# Fitting a minibinder to a Streptomyces anti-anti-sigma factor

How do you grip a surface that is both greasy and charged? This site on a Streptomyces anti-anti-sigma factor mixes hydrophobic side chains with arginines and acidic loop residues. A binder has to cover the first without stranding the others away from water and partners.

The target: MPFRLTLILHDAPHCTRRCLLLAMPGEIDLANYEELYAEMRAAVDALHARIDSLVLDFTGTAFMDSRGARLVSATREYAVRSGVAVRLAAGGTPETGGVALRVITLTGIRRDVPVYGTVLEAVEGVDELGLELGDAGGW

The starting binder, an 82-residue helical protein: NEAEEYVERMIKQMREEEKHLGEERAEQALIIIELIEKLKKISPEAAFDIAVKQQYDSEEDNNYEGWADILREAIKEAKEEQ

Modelled complex:
Amino acid sequence: MPFRLTLILHDAPHCTRRCLLLAMPGEIDLANYEELYAEMRAAVDALHARIDSLVLDFTGTAFMDSRGARLVSATREYAVRSGVAVRLAAGGTPETGGVALRVITLTGIRRDVPVYGTVLEAVEGVDELGLELGDAGGW
Amino acid sequence: NEAEEYVERMIKQMREEEKHLGEERAEQALIIIELIEKLKKISPEAAFDIAVKQQYDSEEDNNYEGWADILREAIKEAKEEQ
């Protein structure tokens, strides 16, 4: 496989939302873009009834061309049909250098999809349009 | 340099894609590639930003003439800052 897709069903400790976490490959380009999109759609098809959101984790992505940004847009359009929101984790690390975040920013995807620095923040994330992640206590 | 390495990778990809275009579109793509290579040598950060935006824009509509003008202006500005 040209990439590794990791499925994690996670209820955040301070959030009742269910999410699917997908670890994106280290490189996204024309060699793997179509297969990655097909697998992401298949994951949504299989799991949409069990999740509220899809978290795309780009923190391990060292290279991404503009097809990666198109992939985010296409996946969001697909997932929305099944009531699944899309969020991104795209903070850089010393190993990845922040390339994915820079591409996501330059292409304007951040206007349409919430972007967080870490996976934990994205899984527990607050929609900038008014949703809040809070500590509910007694859980 | 991270930006320079990224731009080099992007150019390699663009050259591979150009091989599958018709003659006129291949010539237009090669002009864009050459301009990005020139800009990279002067300002890798500007080349990164413009290459990403150009590739993203081209997925919907190929405005080669407009992007060539943007690149030529960026090269001129980068040379003035040397």

All structures and binding outcomes here are computed predictions, and none is measured in an assay.

The binder's first helix crosses the target's F63 and nearby acids, while its third lies along V103 and L106, between R102 and R70. Each trial mutates the running best, initially this starting design.

## F48D and E60L

The binder's F48 rests against the target's R102 and L106, and its E60 pairs with R70. What happens to binding with F48D and E60L?

Predicted binding deteriorates sharply, and the model cannot place the binder reliably. Putting a charge beside L106 and removing a salt bridge could both contribute.

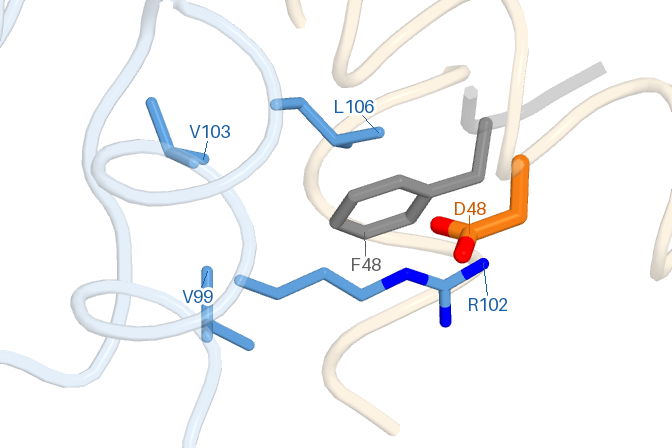
F48D laid onto the earlier pose near V99, R102, V103 and L106, with the old side chain gray, the new one orange and target residues blue. Each close-up shows one of several predicted models, with close polar atoms joined by dashes; the text counts only contacts that most of the models share.

## Y6K, R9V and V52N

The binder's Y6 covers the target's F63, V99 and V103, R9 pairs with E27 and D29, and V52 touches V103 and L106. Would Y6K, R9V and V52N compromise the hold?

Yes, severely in the prediction, leaving no dependable docking. Hydrophobic cover and charge pairing go together, so no single mutation can be blamed.

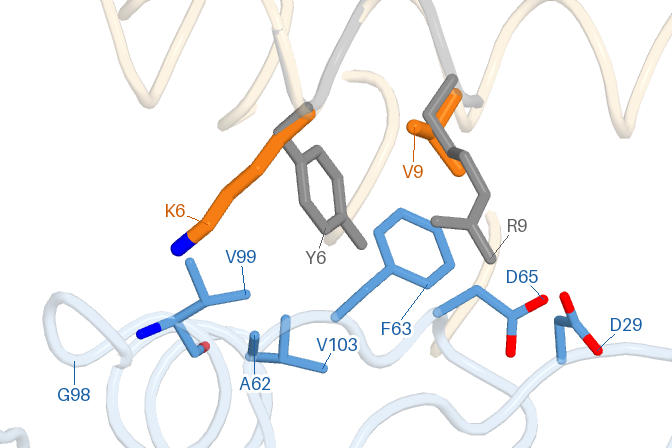
Y6K and R9V laid onto the earlier pose near the target's D29, F63, V99 and V103.

## V52N, E59I and E60D

The binder's V52 meets the target's hydrophobic patch, while E59 and E60 lean on R70. Is the effect of V52N, E59I and E60D on affinity positive, negative or null?

Strongly negative, the model predicts, and the arrangement becomes uncertain. Polar asparagine may suit that patch poorly, though it is never tested alone.

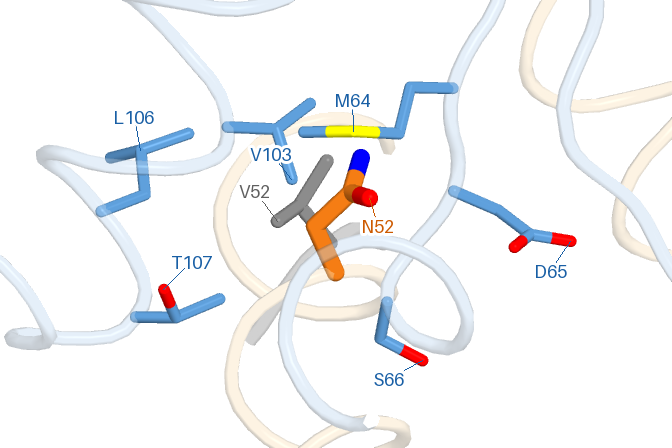
V52N beside the target's S66, V103 and L106.

## Q13M, F48W and Q55Y

The binder's Q13 hydrogen-bonds to the target's D65, Q55 to S66, and F48 touches R102 and L106. Do Q13M, F48W and Q55Y impair binding?

Yes, predicted binding falls steeply, with no trustworthy complex. Losing the glutamines' hydrogen bonds while adding bulky rings is a plausible cause.

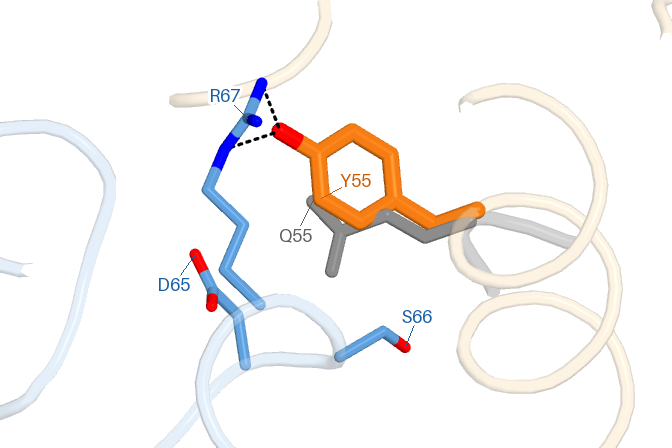
Q55Y beside the target's D65, S66 and R67.

## E45D, Y56D and D57N

The binder's E45 pairs with the target's R102, Y56 lies against S66, A69, R70 and T107, and D57 has no lasting contact. With E45D, Y56D and D57N, does the binder become less sticky?

No, it is predicted to become stickier, and this is the new running best. D45 keeps the R102 pairing, D56 forms a salt bridge with R70, and F48 now reaches V103. The binder's E59 and E60 leave R70, and V52 loses a backbone hydrogen bond to S66. Aspartate may be the better partner for R70, but the three mutations share the credit.

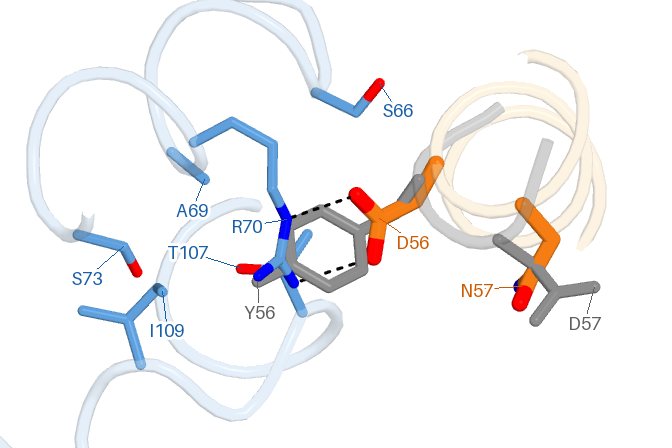
Y56D and D57N near the target's S66, A69, R70 and T107.

## V52I and A68V

The binder's V52 touches the target's V103 and L106, while A68 is off the interface. If only better binding counts, do V52I and A68V qualify?

They don't: computed binding drops heavily, and no clear docking emerges. Extra bulk could crowd the interface at 52 or disturb the binder's fold at 68.

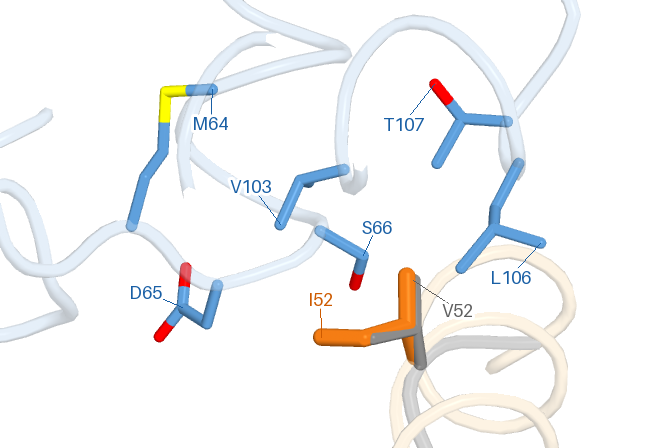
V52I beside the target's V103, L106 and T107.

## F48M, E59L and E60R

The binder's F48 spans the target's R102, V103 and L106, E59 now pairs with R67, and E60 is free. How does binding respond to F48M, E59L and E60R?

It probably stays level, so the running best stands. M48 retains only R102, L59 settles against S66, R67 and R70, and R60 touches the like-charged R70. New contacts may offset the lost hydrophobic cover.

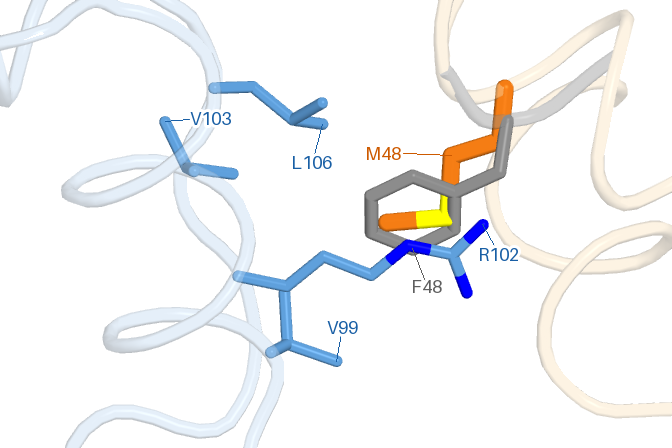
F48M near the target's R102, V103 and L106.

## V52S and D56E

The binder's V52 sits on the target's V103 and L106, and D56 pairs with R70. Are V52S and D56E likely to loosen the hold?

Yes, greatly, and the predicted placement is unreliable. Serine offers little hydrophobic surface, and the longer glutamate may misplace its charge.

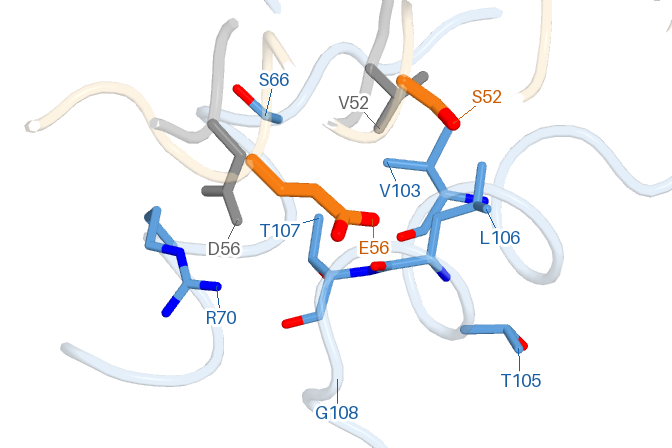
D56E and V52S laid onto the earlier pose near the target's R70, V103 and L106.

## D45E and Q55K

The binder's D45 pairs with the target's R102, and Q55 hydrogen-bonds to D65 and S66. Which way do D45E and Q55K move affinity?

Far downward in the model, which finds no convincing complex. Glutamate at 45 paired with R102 in the starting design, so suspicion falls on lysine, which cannot accept hydrogen bonds as glutamine does.

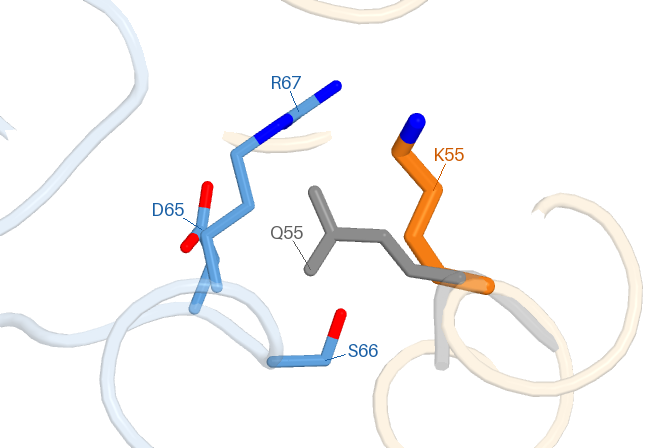
Q55K beside the target's D65, S66 and R67.

## E2Y and E17M

The binder's E2 touches the target's G97 and V99, and E17 touches L30 and pairs with R67. Do E2Y and E17M harm binding?

Yes, the predicted harm is large, and the docking is unresolved. Methionine cannot pair with R67, and tyrosine may be too bulky beside G97.

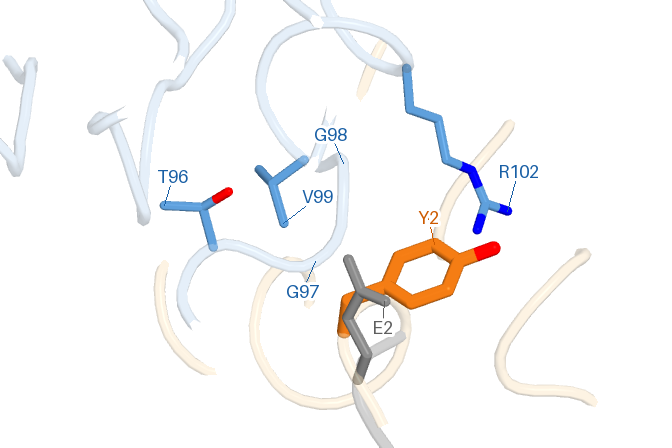
E2Y laid onto the earlier pose near the target's G97 and V99.

## R9Y, D45Q and D56A

The binder's R9 pairs with the target's E27 and D29, D45 with R102, and D56 with R70. Is a binder carrying R9Y, D45Q and D56A less sticky?

Yes, it is expected to be far less sticky, with no settled position. Neutralizing all three residues probably removes much of the charge complementarity.

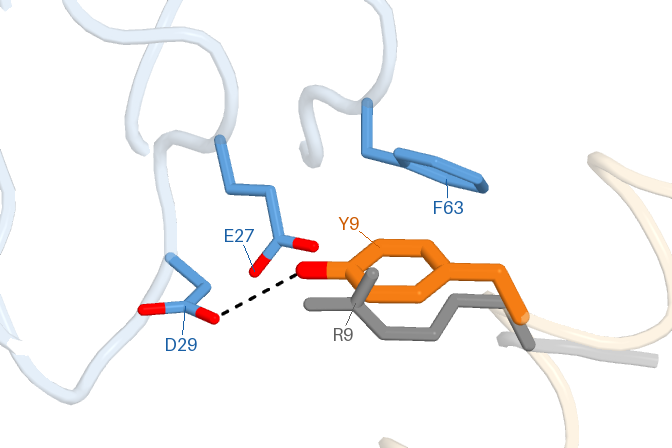
R9Y beside the target's E27, D29 and F63.

## Y6F and D45R

The binder's Y6 hydrogen-bonds to the target's M64 backbone, and D45 pairs with R102. Do Y6F and D45R make the cut for improved binding?

No, predicted binding plunges and the complex is uncertain. Phenylalanine lacks the hydroxyl for that bond, and arginine would likely repel R102.

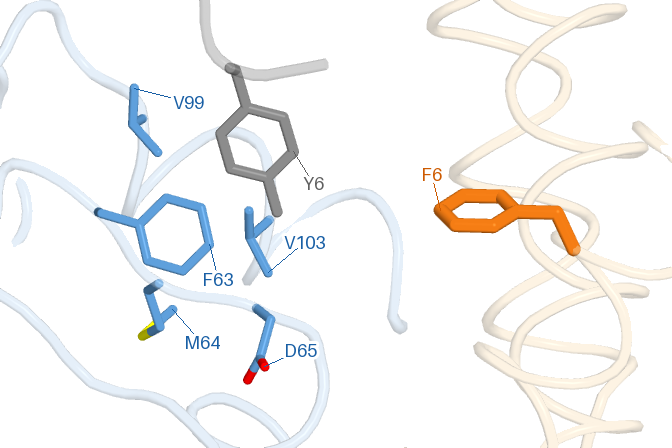
Y6F laid onto the earlier pose near the target's F63, M64 and V103.

## E17Y, D45E and D49Y

The binder's E17 pairs with the target's R67, while D45 and D49 both engage R102. What becomes of binding with E17Y, D45E and D49Y?

It probably deteriorates badly, and the model offers no firm placement. Swapping acids for bulky tyrosines likely deprives both arginines of partners.

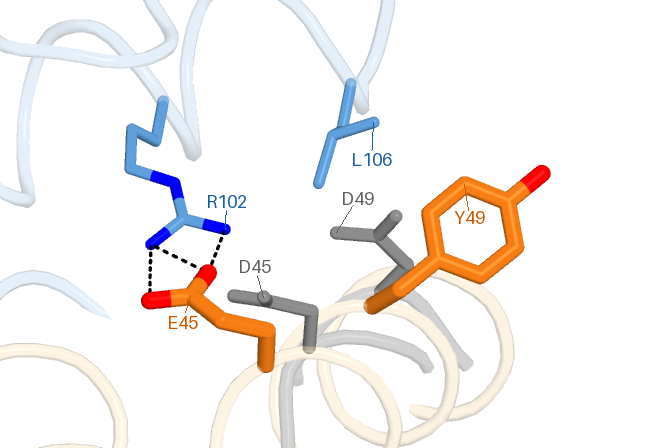
D49Y and D45E beside the target's R102 and L106.

## E17A, F48Y and D49E

The binder's E17 pairs with the target's R67, and F48 and D49 both touch R102 and L106. Would E17A, F48Y and D49E weaken the hold?

Yes, the modelled hold weakens drastically, with no credible docking. Alanine abandons R67, and the other mutations may crowd L106.

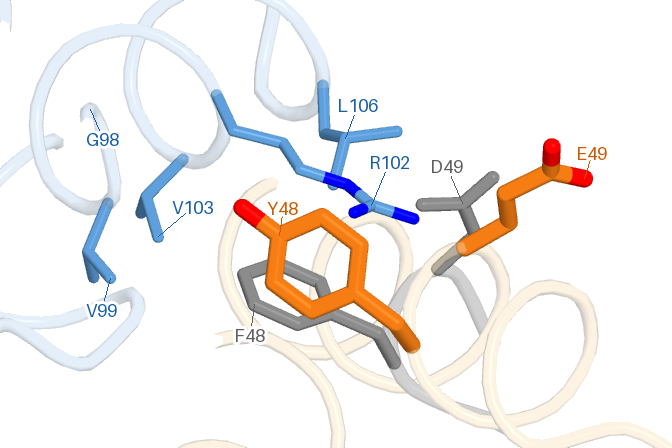
F48Y and D49E laid onto the earlier pose near the target's R102, V103 and L106.

## E17Q and F48Y

The binder's E17 supplies a charge for the target's R67, and F48 a nonpolar ring for V103 and L106. Are E17Q and F48Y positive, negative or null for affinity?

Strongly negative by prediction, again without a reliable complex. Even these small changes remove a charge and bring a hydroxyl toward hydrophobic surface, and either might be responsible.

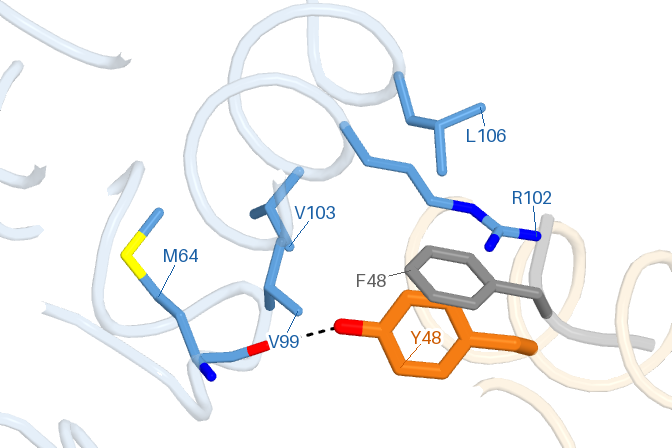
F48Y near the target's V99, V103 and L106.

## M10W and D45W

The binder's M10 touches the target's F63 and D65, and D45 pairs with R102. Does binding suffer with M10W and D45W?

Yes, predicted binding suffers greatly. W10 makes no lasting contact, and W45 touches R102 without a salt bridge. The hydrogen bonds from Y6 to M64 and Q13 to D65 also vanish, suggesting that the first helix is dislodged.

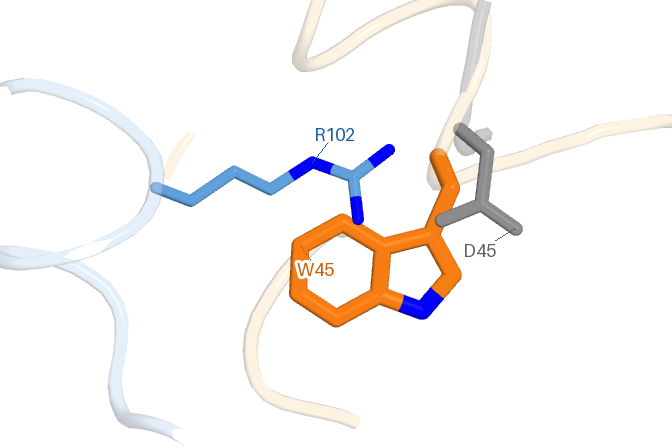
D45W beside the target's R102.

## E2V and E60R

The binder's E2 lies against the target's G97 and V99, while E60 has no steady partner. Do E2V and E60R make the binder less sticky?

No, the model makes it stickier, and it becomes the running best. V2 touches only G97, F48 extends to V99, and R60 sits near the like-charged R70. Removing an acid beside hydrophobic surface might help, but the contacts do not clearly explain the gain.

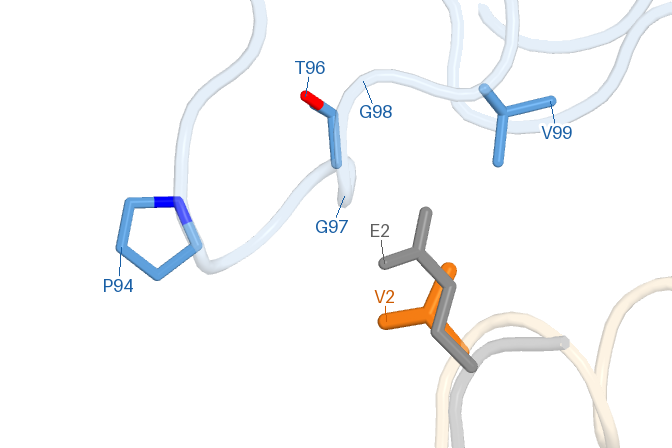
E2V beside the target's G97 and V99.

## K41A, F48M and V52I

The binder's K41 is off the interface, F48 covers the target's V99, R102, V103 and L106, and V52 touches the last two. Do K41A, F48M and V52I earn a place as an improvement?

No, computed binding is far weaker. M48 loses V103 and L106, I52 keeps valine's partners, and A41 stays clear. The thinner cover probably hurts, and isoleucine may add strain.

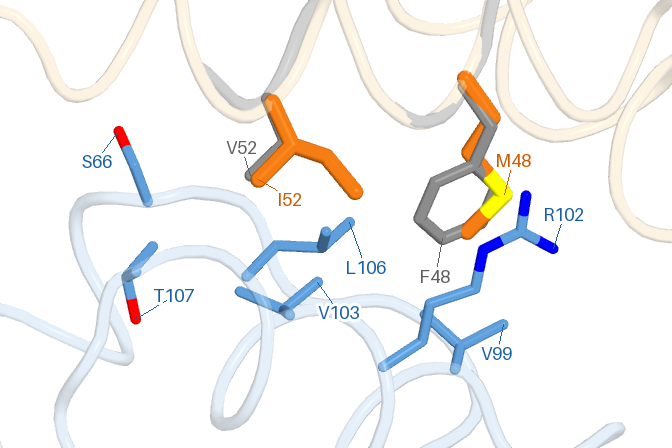
F48M and V52I near the target's V99, R102, V103 and L106.

## F48M and D61T

The binder's F48 spans the target's V99, R102, V103 and L106, and D61 makes no lasting contact. What happens to binding with F48M and D61T?

It probably deteriorates, plainly though less steeply. M48 keeps only R102, and T61 stays off the target. Losing the ring's hydrophobic reach is the likelier cause, a cost that neighboring mutations may have masked when F48M came with E59L and E60R.

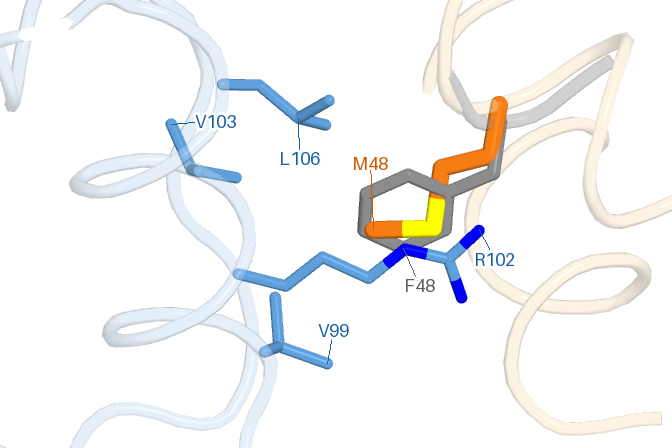
F48M beside the target's V99, R102, V103 and L106.

## What this target wants

The best design carries E2V, E45D, Y56D, D57N and E60R. It is predicted to bind far better than the start, with a confidently modelled interface.

Its sequence: NVAEEYVERMIKQMREEEKHLGEERAEQALIIIELIEKLKKISPDAAFDIAVKQQDNSERDNNYEGWADILREAIKEAKEEQ

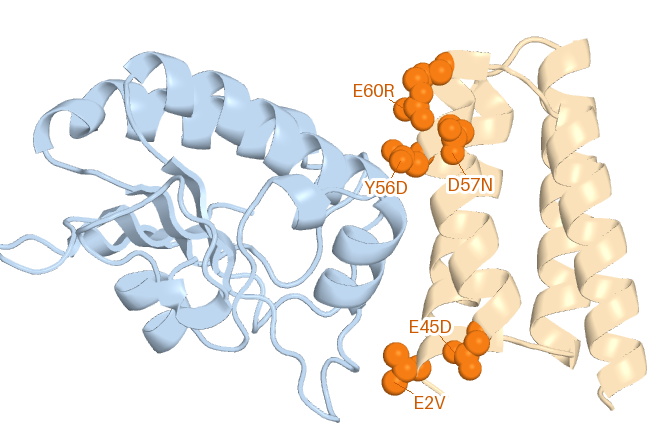
The final complex, with the target pale blue, the binder pale orange and the mutated side chains as orange spheres.

Since mutations always come in groups, preferences at single positions are inferences. The predictions favor a closely fitted hydrophobic center: the binder's Y6 over the target's F63, V99 and V103, its hydroxyl available to the M64 backbone, and F48 and V52 over V103 and L106.

Around it they favor matched charges, with the binder's R9 facing E27 and D29, and acids at 17 for R67, at 45 and 49 for R102, and at 56 for R70. The binder's M10, Q13 and Q55 fit around D65 and S66. At the edges, valine at 2 and arginine at 60 are accepted together.

The predictions discourage polar or bulkier replacements at 48 and 52, large aromatics in place of the surrounding polar residues, and stripping the target's arginines of their acidic partners.